# Substitutions in a minibinder against a DUF4440 protein

The target is a bacterial DUF4440 domain-containing protein.

Target sequence: MENAAILATIETMTDAFAAGDVDTILATYETGATVVAAPGVPVSGDAALRAMFQQFIAQGVTFTYGAHDVVMAGDVALHLMKWTAPTPEGDATALSVAVLRKQSDGSWKMVIDQPFGDAVMQAEAAE

Starting binder sequence: SRKELIRKLERMLAKIWSKYADEDDEEAVDILMKMMGFLFKVIRLGTEEDLKELLEELEEIIENPDDDDKAFLEKLLAKIEEYAAKVKKRQ

The two are predicted to dock like this:
Amino acid sequence: MENAAILATIETMTDAFAAGDVDTILATYETGATVVAAPGVPVSGDAALRAMFQQFIAQGVTFTYGAHDVVMAGDVALHLMKWTAPTPEGDATALSVAVLRKQSDGSWKMVIDQPFGDAVMQAEAAE
Amino acid sequence: SRKELIRKLERMLAKIWSKYADEDDEEAVDILMKMMGFLFKVIRLGTEEDLKELLEELEEIIENPDDDDKAFLEKLLAKIEEYAAKVKKRQ
């Protein structure tokens, strides 16, 4: 039941992204949510997130989504998902990590969206 | 390597974002968003040589910054757009 509601939010977002429907994309995020657009580039704020998604949609990015997992703790959930994008040297994969929170109406919205959750595995120690 | 060049480009973007992203400056945010979107296209579609060339050109712009922040950001954007067009043309 709760897993299905969480997956529905993610599917709504990924379907809306493929359709170029920015309003629906933004509706899957809680007000004040942060989306990491690139490693070290957190983006917050309705206007900024709208601009971000419009730009990515305009660039024609196409993703393939793979295995996922959901871990719940009360009104908070962690969603993990493998995704793939083509590059000239072959398919590149990454780990999407999202934190969702249950809303007062029982729906779930993303609070943190980190599509590059595996980036830390490639990082060297910070200076 | 291609992975190393991507990391360098991403770190450069993060530094520029950290310094210039101001939610009260819609023009700066707009330029930065376009910069990021086009950079991801170059990273996704570009060859190792494309990434190396872009990184070198961006580093030169950064080392010789414009006193006007918007002019500086527009120069970075223009260079990234140039490479985004180049890699798209090969598709």

All structures and binding effects here are computed, not measured, and may be mistaken.

## Where the binder's first two helices meet the target

Should we worry that E10R with A14D might wreck binding? Yes, binding is predicted to worsen greatly. In the starting binder, Glu10 rests on the target's Pro39 and Ala14 on its Gly40, but the mutant cannot be placed reliably. Glycine has no side chain and lets a neighbor come very close, so a charged aspartate may not fit there, though either substitution could be responsible.

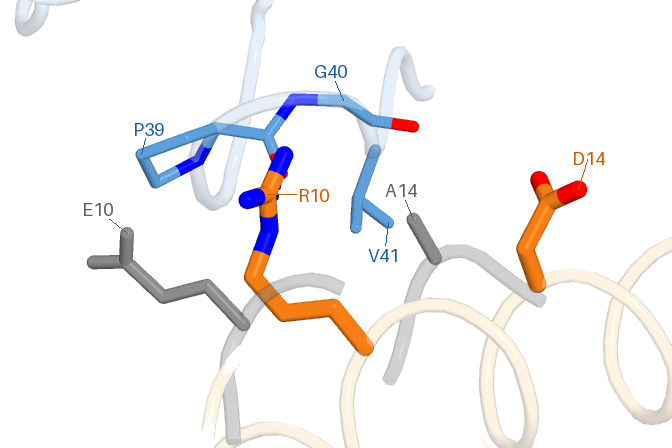
A14D and E10R near the target's Pro39, Gly40 and Val41, with old side chains gray, new ones orange and target residues blue. The close-ups each come from a single predicted structure, whose polar contacts are dashed; the text counts only contacts that most of the models share.

If a mutant with K34R and F40Y were built, would it beat the working design? Probably not; they are predicted to be even. Arg34 only grazes the target's Gln55, where lysine lay against it. Tyr40 meets the target's Ala38, whereas phenylalanine met Phe116. Both substitutions preserve the side chain's general character, which may explain the tolerance.

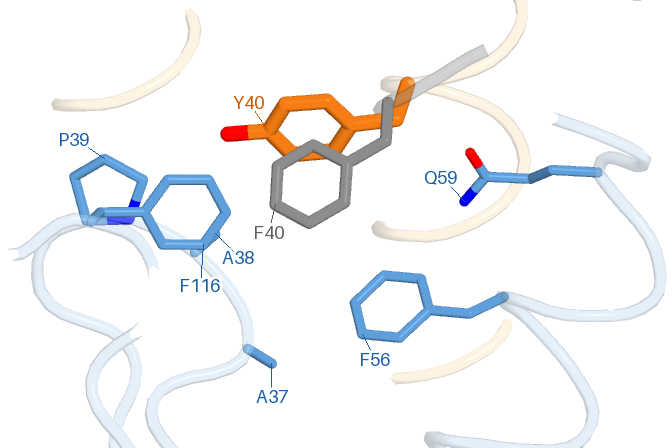
F40Y with the target's Ala37, Ala38, Pro39, Phe56, Gln59 and Phe116.

After L13R and F38L, does the binder hold the target more or less tightly? Less tightly, the model suggests. The binder's Leu13 lay against the target's Val41 and its Phe38 against Gln59, and now no dependable arrangement emerges. A charge beside a greasy valine is a plausible cause, but the two substitutions are not separated here.

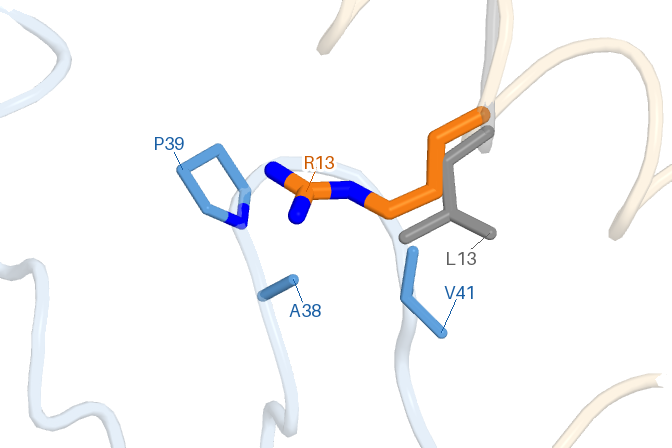
L13R with the target's Ala38, Pro39 and Val41.

Might F38N alone do damage? No, it is predicted to leave binding as it was. The small, polar Asn38 gives up the ring's contact with the target's Gln59 and finds no lasting replacement. That contact seems dispensable, which points toward L13R as the trouble in the previous mutant.

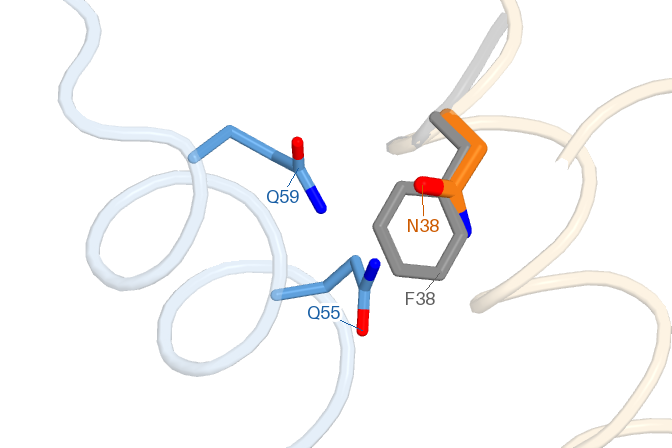
F38N with the target's Gln55 and Gln59.

Would A14L with R44N outdo the working design? Probably not; it is expected to fall far short. The binder's Ala14 sat against the target's Gly40 and its Arg44 against Val61, and the mutant has no trustworthy docked position. Leucine may crowd the glycine, while asparagine offers valine little nonpolar surface.

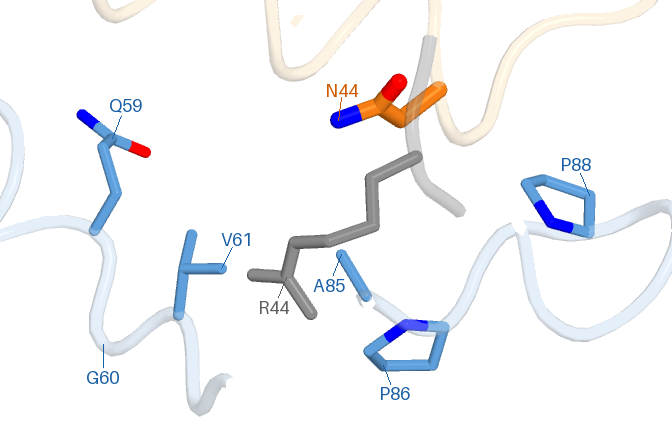
R44N with the target's Gln59, Gly60, Val61, Ala85, Pro86 and Pro88.

Does A14N by itself tighten or loosen binding? It loosens it, by prediction, and again the complex is uncertain. Aspartate, leucine and now asparagine differ in chemistry, yet all are larger than alanine and all appear in weaker mutants. The likely lesson is that the target's Gly40 leaves little room.

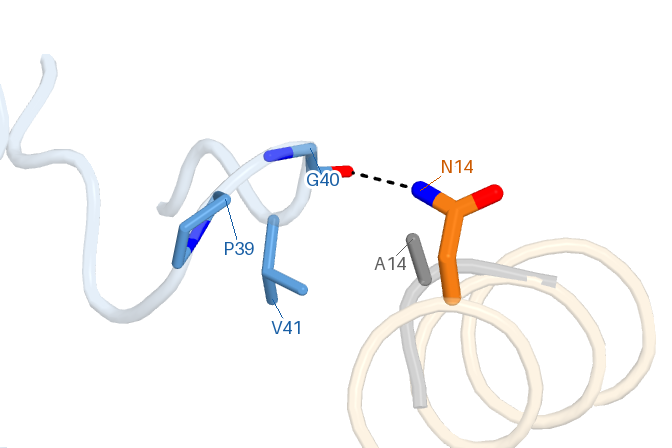
A14N with the target's Pro39, Gly40 and Val41.

Is there reason to fear E10V with L45Y? No, modelled binding hardly moves. Val10 lies against the target's Pro39 as glutamate did, so this contact apparently needs no charge. Leu45 only brushed the target's Pro88, and tyrosine just brushes Pro88 and Gly60, probably too lightly to matter.

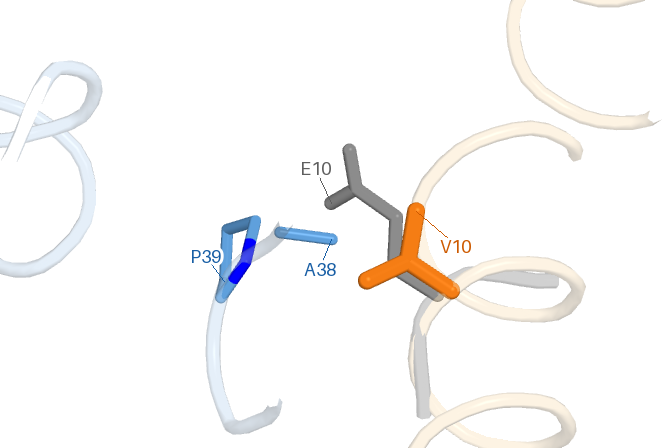
E10V with the target's Ala38 and Pro39.

Suppose we built E10D: would it bind better than the working design? Most likely yes, according to the prediction. Aspartate keeps the negative charge on a side chain one carbon shorter and meets the same target residue, Pro39, so the contacts do not explain the gain. The working design now carries E10D.

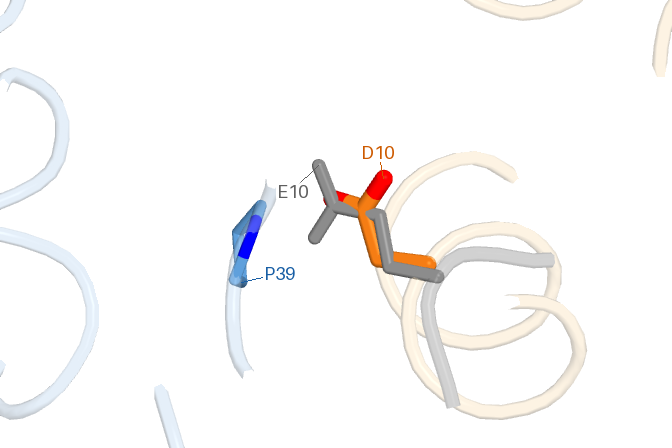
E10D with the target's Pro39.

## Helix 2 and the target surface around Gln59 and Val61

With F38V and R44A, is the grip stronger or weaker? Much weaker, the calculation says. Val38 keeps the contact with the target's Gln59. Arg44, however, lay across the target's Val61 and Ala85, while alanine only skims Val61, Pro86 and Thr87. The binder's Arg2 also leaves the target's Glu89, and its Lys41 loses a hydrogen bond to the backbone of the target's Gln59. Since position 38 tolerated asparagine, lost packing at 44 is the likelier cause.

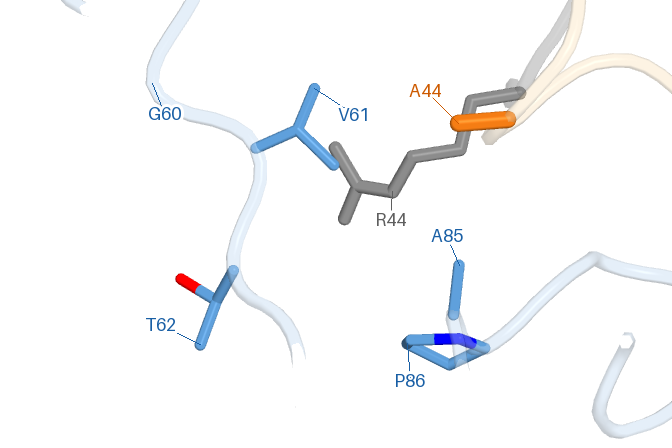
R44A with the target's Gly60, Val61, Thr62, Ala85 and Pro86.

Should R44I worry us? No, it is predicted to enhance binding greatly. Isoleucine covers the same target residues, Val61 and Ala85, with a branched hydrocarbon and no charge. This patch seems to want nonpolar bulk, which arginine's stem partly supplies and alanine or asparagine would not.

Nearby, the binder's Thr47 reaches the target's Pro88, while the target's Glu89 gains a salt bridge from binder Arg2 and a hydrogen bond from the backbone of binder Glu48. The binder's Phe40 loses contact with Val61, and its Lys41 loses the hydrogen bond to Gln59. R44I joins the working design.

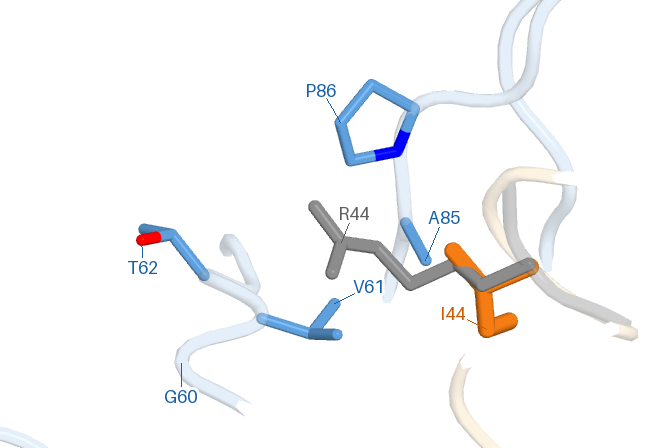
R44I with the target's Gly60, Val61, Thr62, Ala85 and Pro86.

Would a K41Y mutant surpass this working design? Probably not; its predicted binding is far poorer. Tyrosine keeps lysine's contact with the target's Gln59 and adds Val61. The binder's Arg11 gains a salt bridge to the target's Glu127, while its Arg2 leaves the target's Thr87. These contacts do not account for so large a drop, though a rigid ring may fit less easily than flexible lysine.

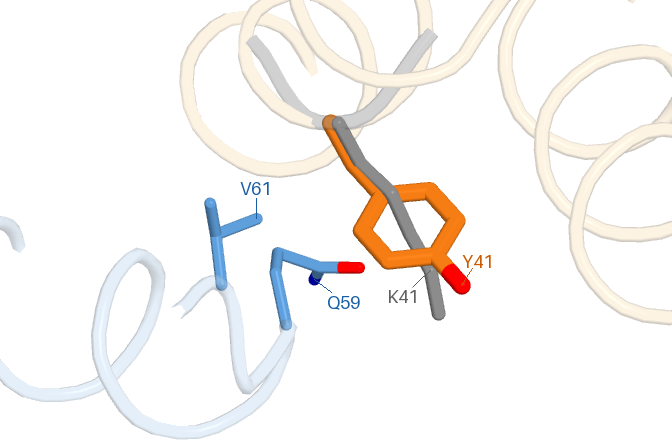
K41Y with the target's Gln59 and Val61.

## The binder's helices along the target's Ala37 to Gln59, and near Gln122

After M33I and M36I, does the binder cling more or less firmly? More firmly, in the model. Ile33 keeps methionine's contacts with the target's Ala48, Ala51 and Met52 and adds Gln55. Ile36 stays on the target's Ala37 and Phe56 but trades Met52 for Val41. The binder's Phe40 regains the target's Val61, although the salt bridge and hydrogen bond to Glu89 disappear.

Isoleucine is less flexible than methionine and may settle on this largely nonpolar surface at lower cost, but neither substitution can be credited alone. Both enter the working design.

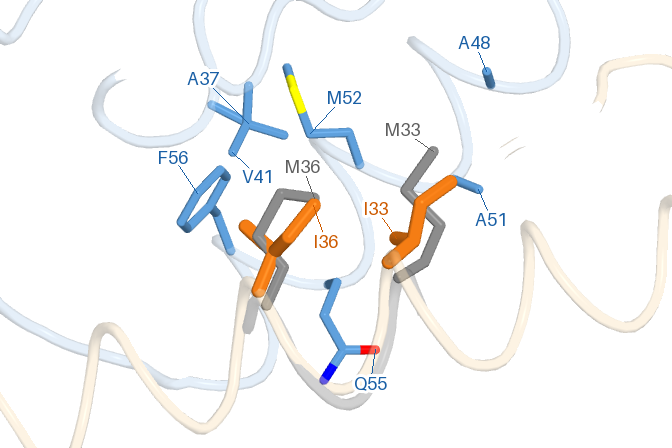
M33I and M36I with the target's Ala37, Val41, Ala48, Ala51, Met52, Gln55 and Phe56.

Could the charge reversal K34E spoil binding? No, the predicted effect is negligible. Glutamate makes only glancing contact with the target's Gln55, where lysine lay against it. Arginine behaved similarly, so this neutral partner seems indifferent to the charge at binder position 34.

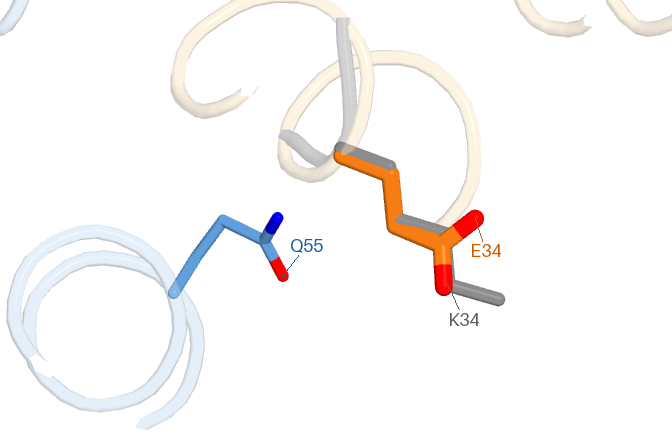
K34E with the target's Gln55.

If we made R7I, would it come out ahead? Probably not; the model has it level with the working design. Arg7 hydrogen bonds to the target's Gln122. Isoleucine cannot, but it stays against Gln122 and also reaches Ala126, perhaps making up for the bond with nonpolar contact.

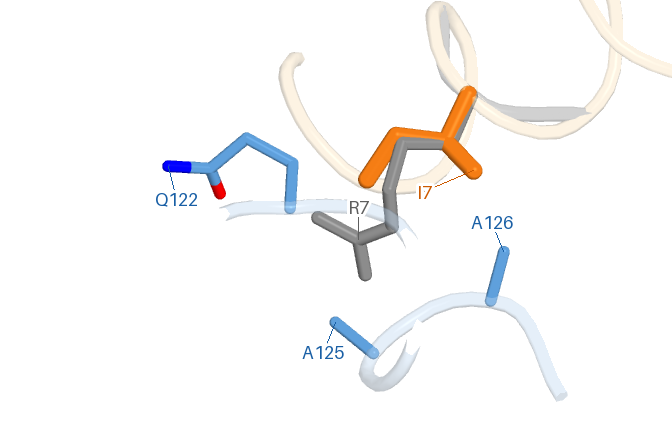
R7I with the target's Gln122, Ala125 and Ala126.

Do G37P and K41F together strengthen or weaken binding? They are predicted to weaken it sharply. The binder's Gly37 lightly touched the target's Gln55, Phe56 and Gln59, and its Lys41 rested on Gln59; the mutant settles into no convincing complex. Both substitutions are suspect, since proline disturbs helices and a ring at 41 has already fared poorly.

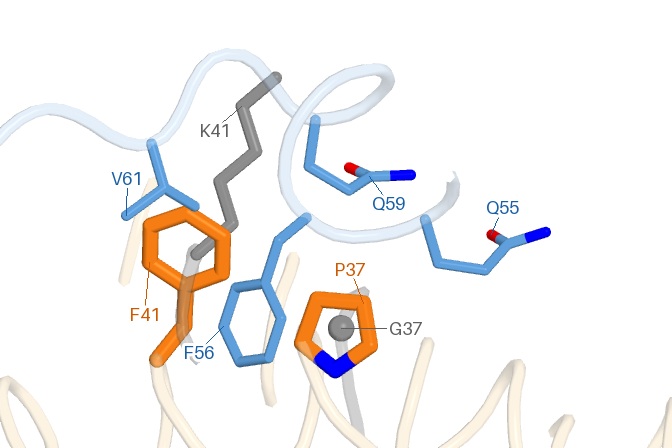
G37P and K41F with the target's Gln55, Phe56, Gln59 and Val61.

Need we be concerned about L13M? No, computed binding stays about the same. Methionine touches the target's Val41 more lightly than leucine does, but it remains nonpolar, which may be why it is tolerated where the mutant carrying arginine suffered.

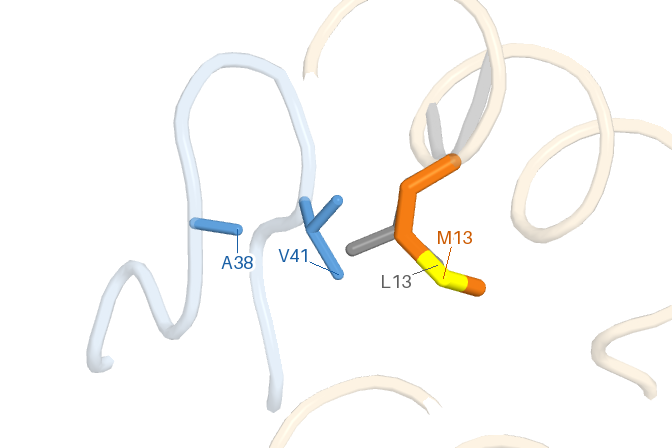
L13M with the target's Ala38 and Val41.

Would reverting with D10E beat the working design? Probably not; they are expected to be even. Both side chains rest on the target's Pro39. Aspartate's earlier advantage does not reappear, so it may depend on the surrounding sequence or be less solid than it looked. Asp10 stays.

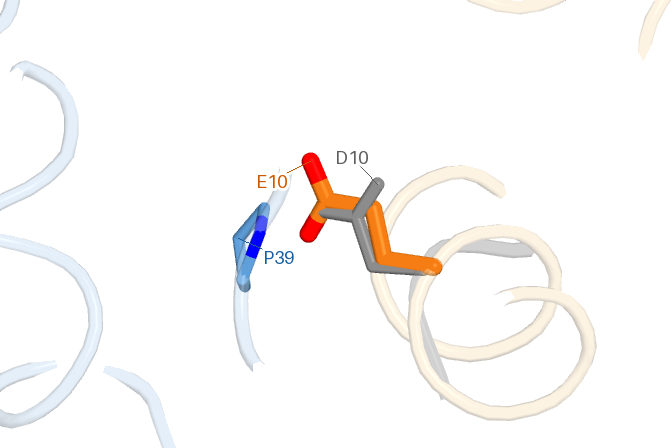
D10E with the target's Pro39.

With G37P alone, is binding tighter or looser? Far looser, the prediction says. Proline presses against the target's Gln55 and Phe56, which glycine only skimmed. The binder's Ile33 picks up the target's Val43, but its Ile44 loses Val61. Proline lacks the backbone hydrogen needed for helical bonding, so it may distort helix 2 and pull Ile44 away from its partner.

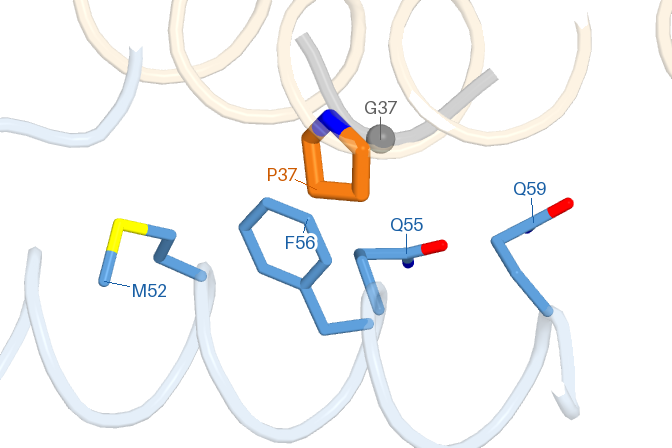
G37P with the target's Met52, Gln55, Phe56 and Gln59.

## What this target wants from a binder

The best design carries E10D, M33I, M36I and R44I. It is predicted to bind far better than the start, and its interface is modelled with confidence.

Final binder sequence: SRKELIRKLDRMLAKIWSKYADEDDEEAVDILIKMIGFLFKVIILGTEEDLKELLEELEEIIENPDDDDKAFLEKLLAKIEEYAAKVKKRQ

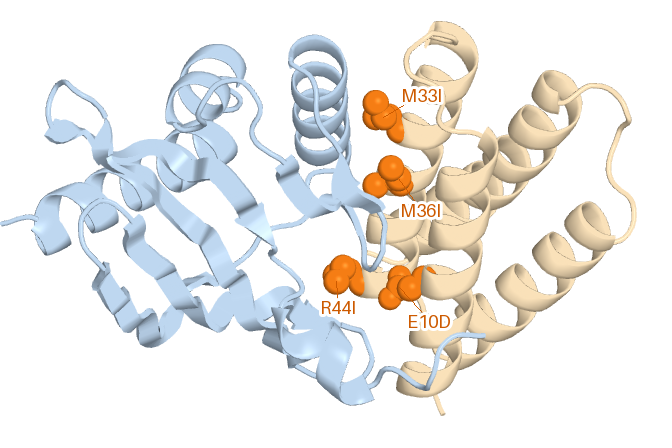
The whole final complex, with the target pale blue, the binder pale orange and side chains that differ from the start as orange spheres.

The predictions favor a nonpolar face on the binder's helix 2. The clearest preference is for Ile44 against the target's Val61 and Ala85. Ile33 and Ile36, favored as a pair, cover the target's Ala48, Ala51, Met52, Ala37, Val41 and Phe56. Between 36 and 44, the binder's Phe40 lies among the target's Phe56, Val61, Phe63, Trp83 and Phe116, and only aromatic residues were examined there.

On helix 1, the predictions favor a small Ala14 against the target's Gly40 and leucine or methionine at 13 against Val41. The binder's Trp17 covers the target's Val41 and Val43 but was never varied. Binder positions 7, 34, 38 and 45 look permissive, as does 10, where aspartate's edge is uncertain.

The predictions argue against enlarging binder residue 14, putting proline at 37 or replacing Lys41 with a ring. Less directly, they also discourage arginine at 13 and small or polar side chains at 44.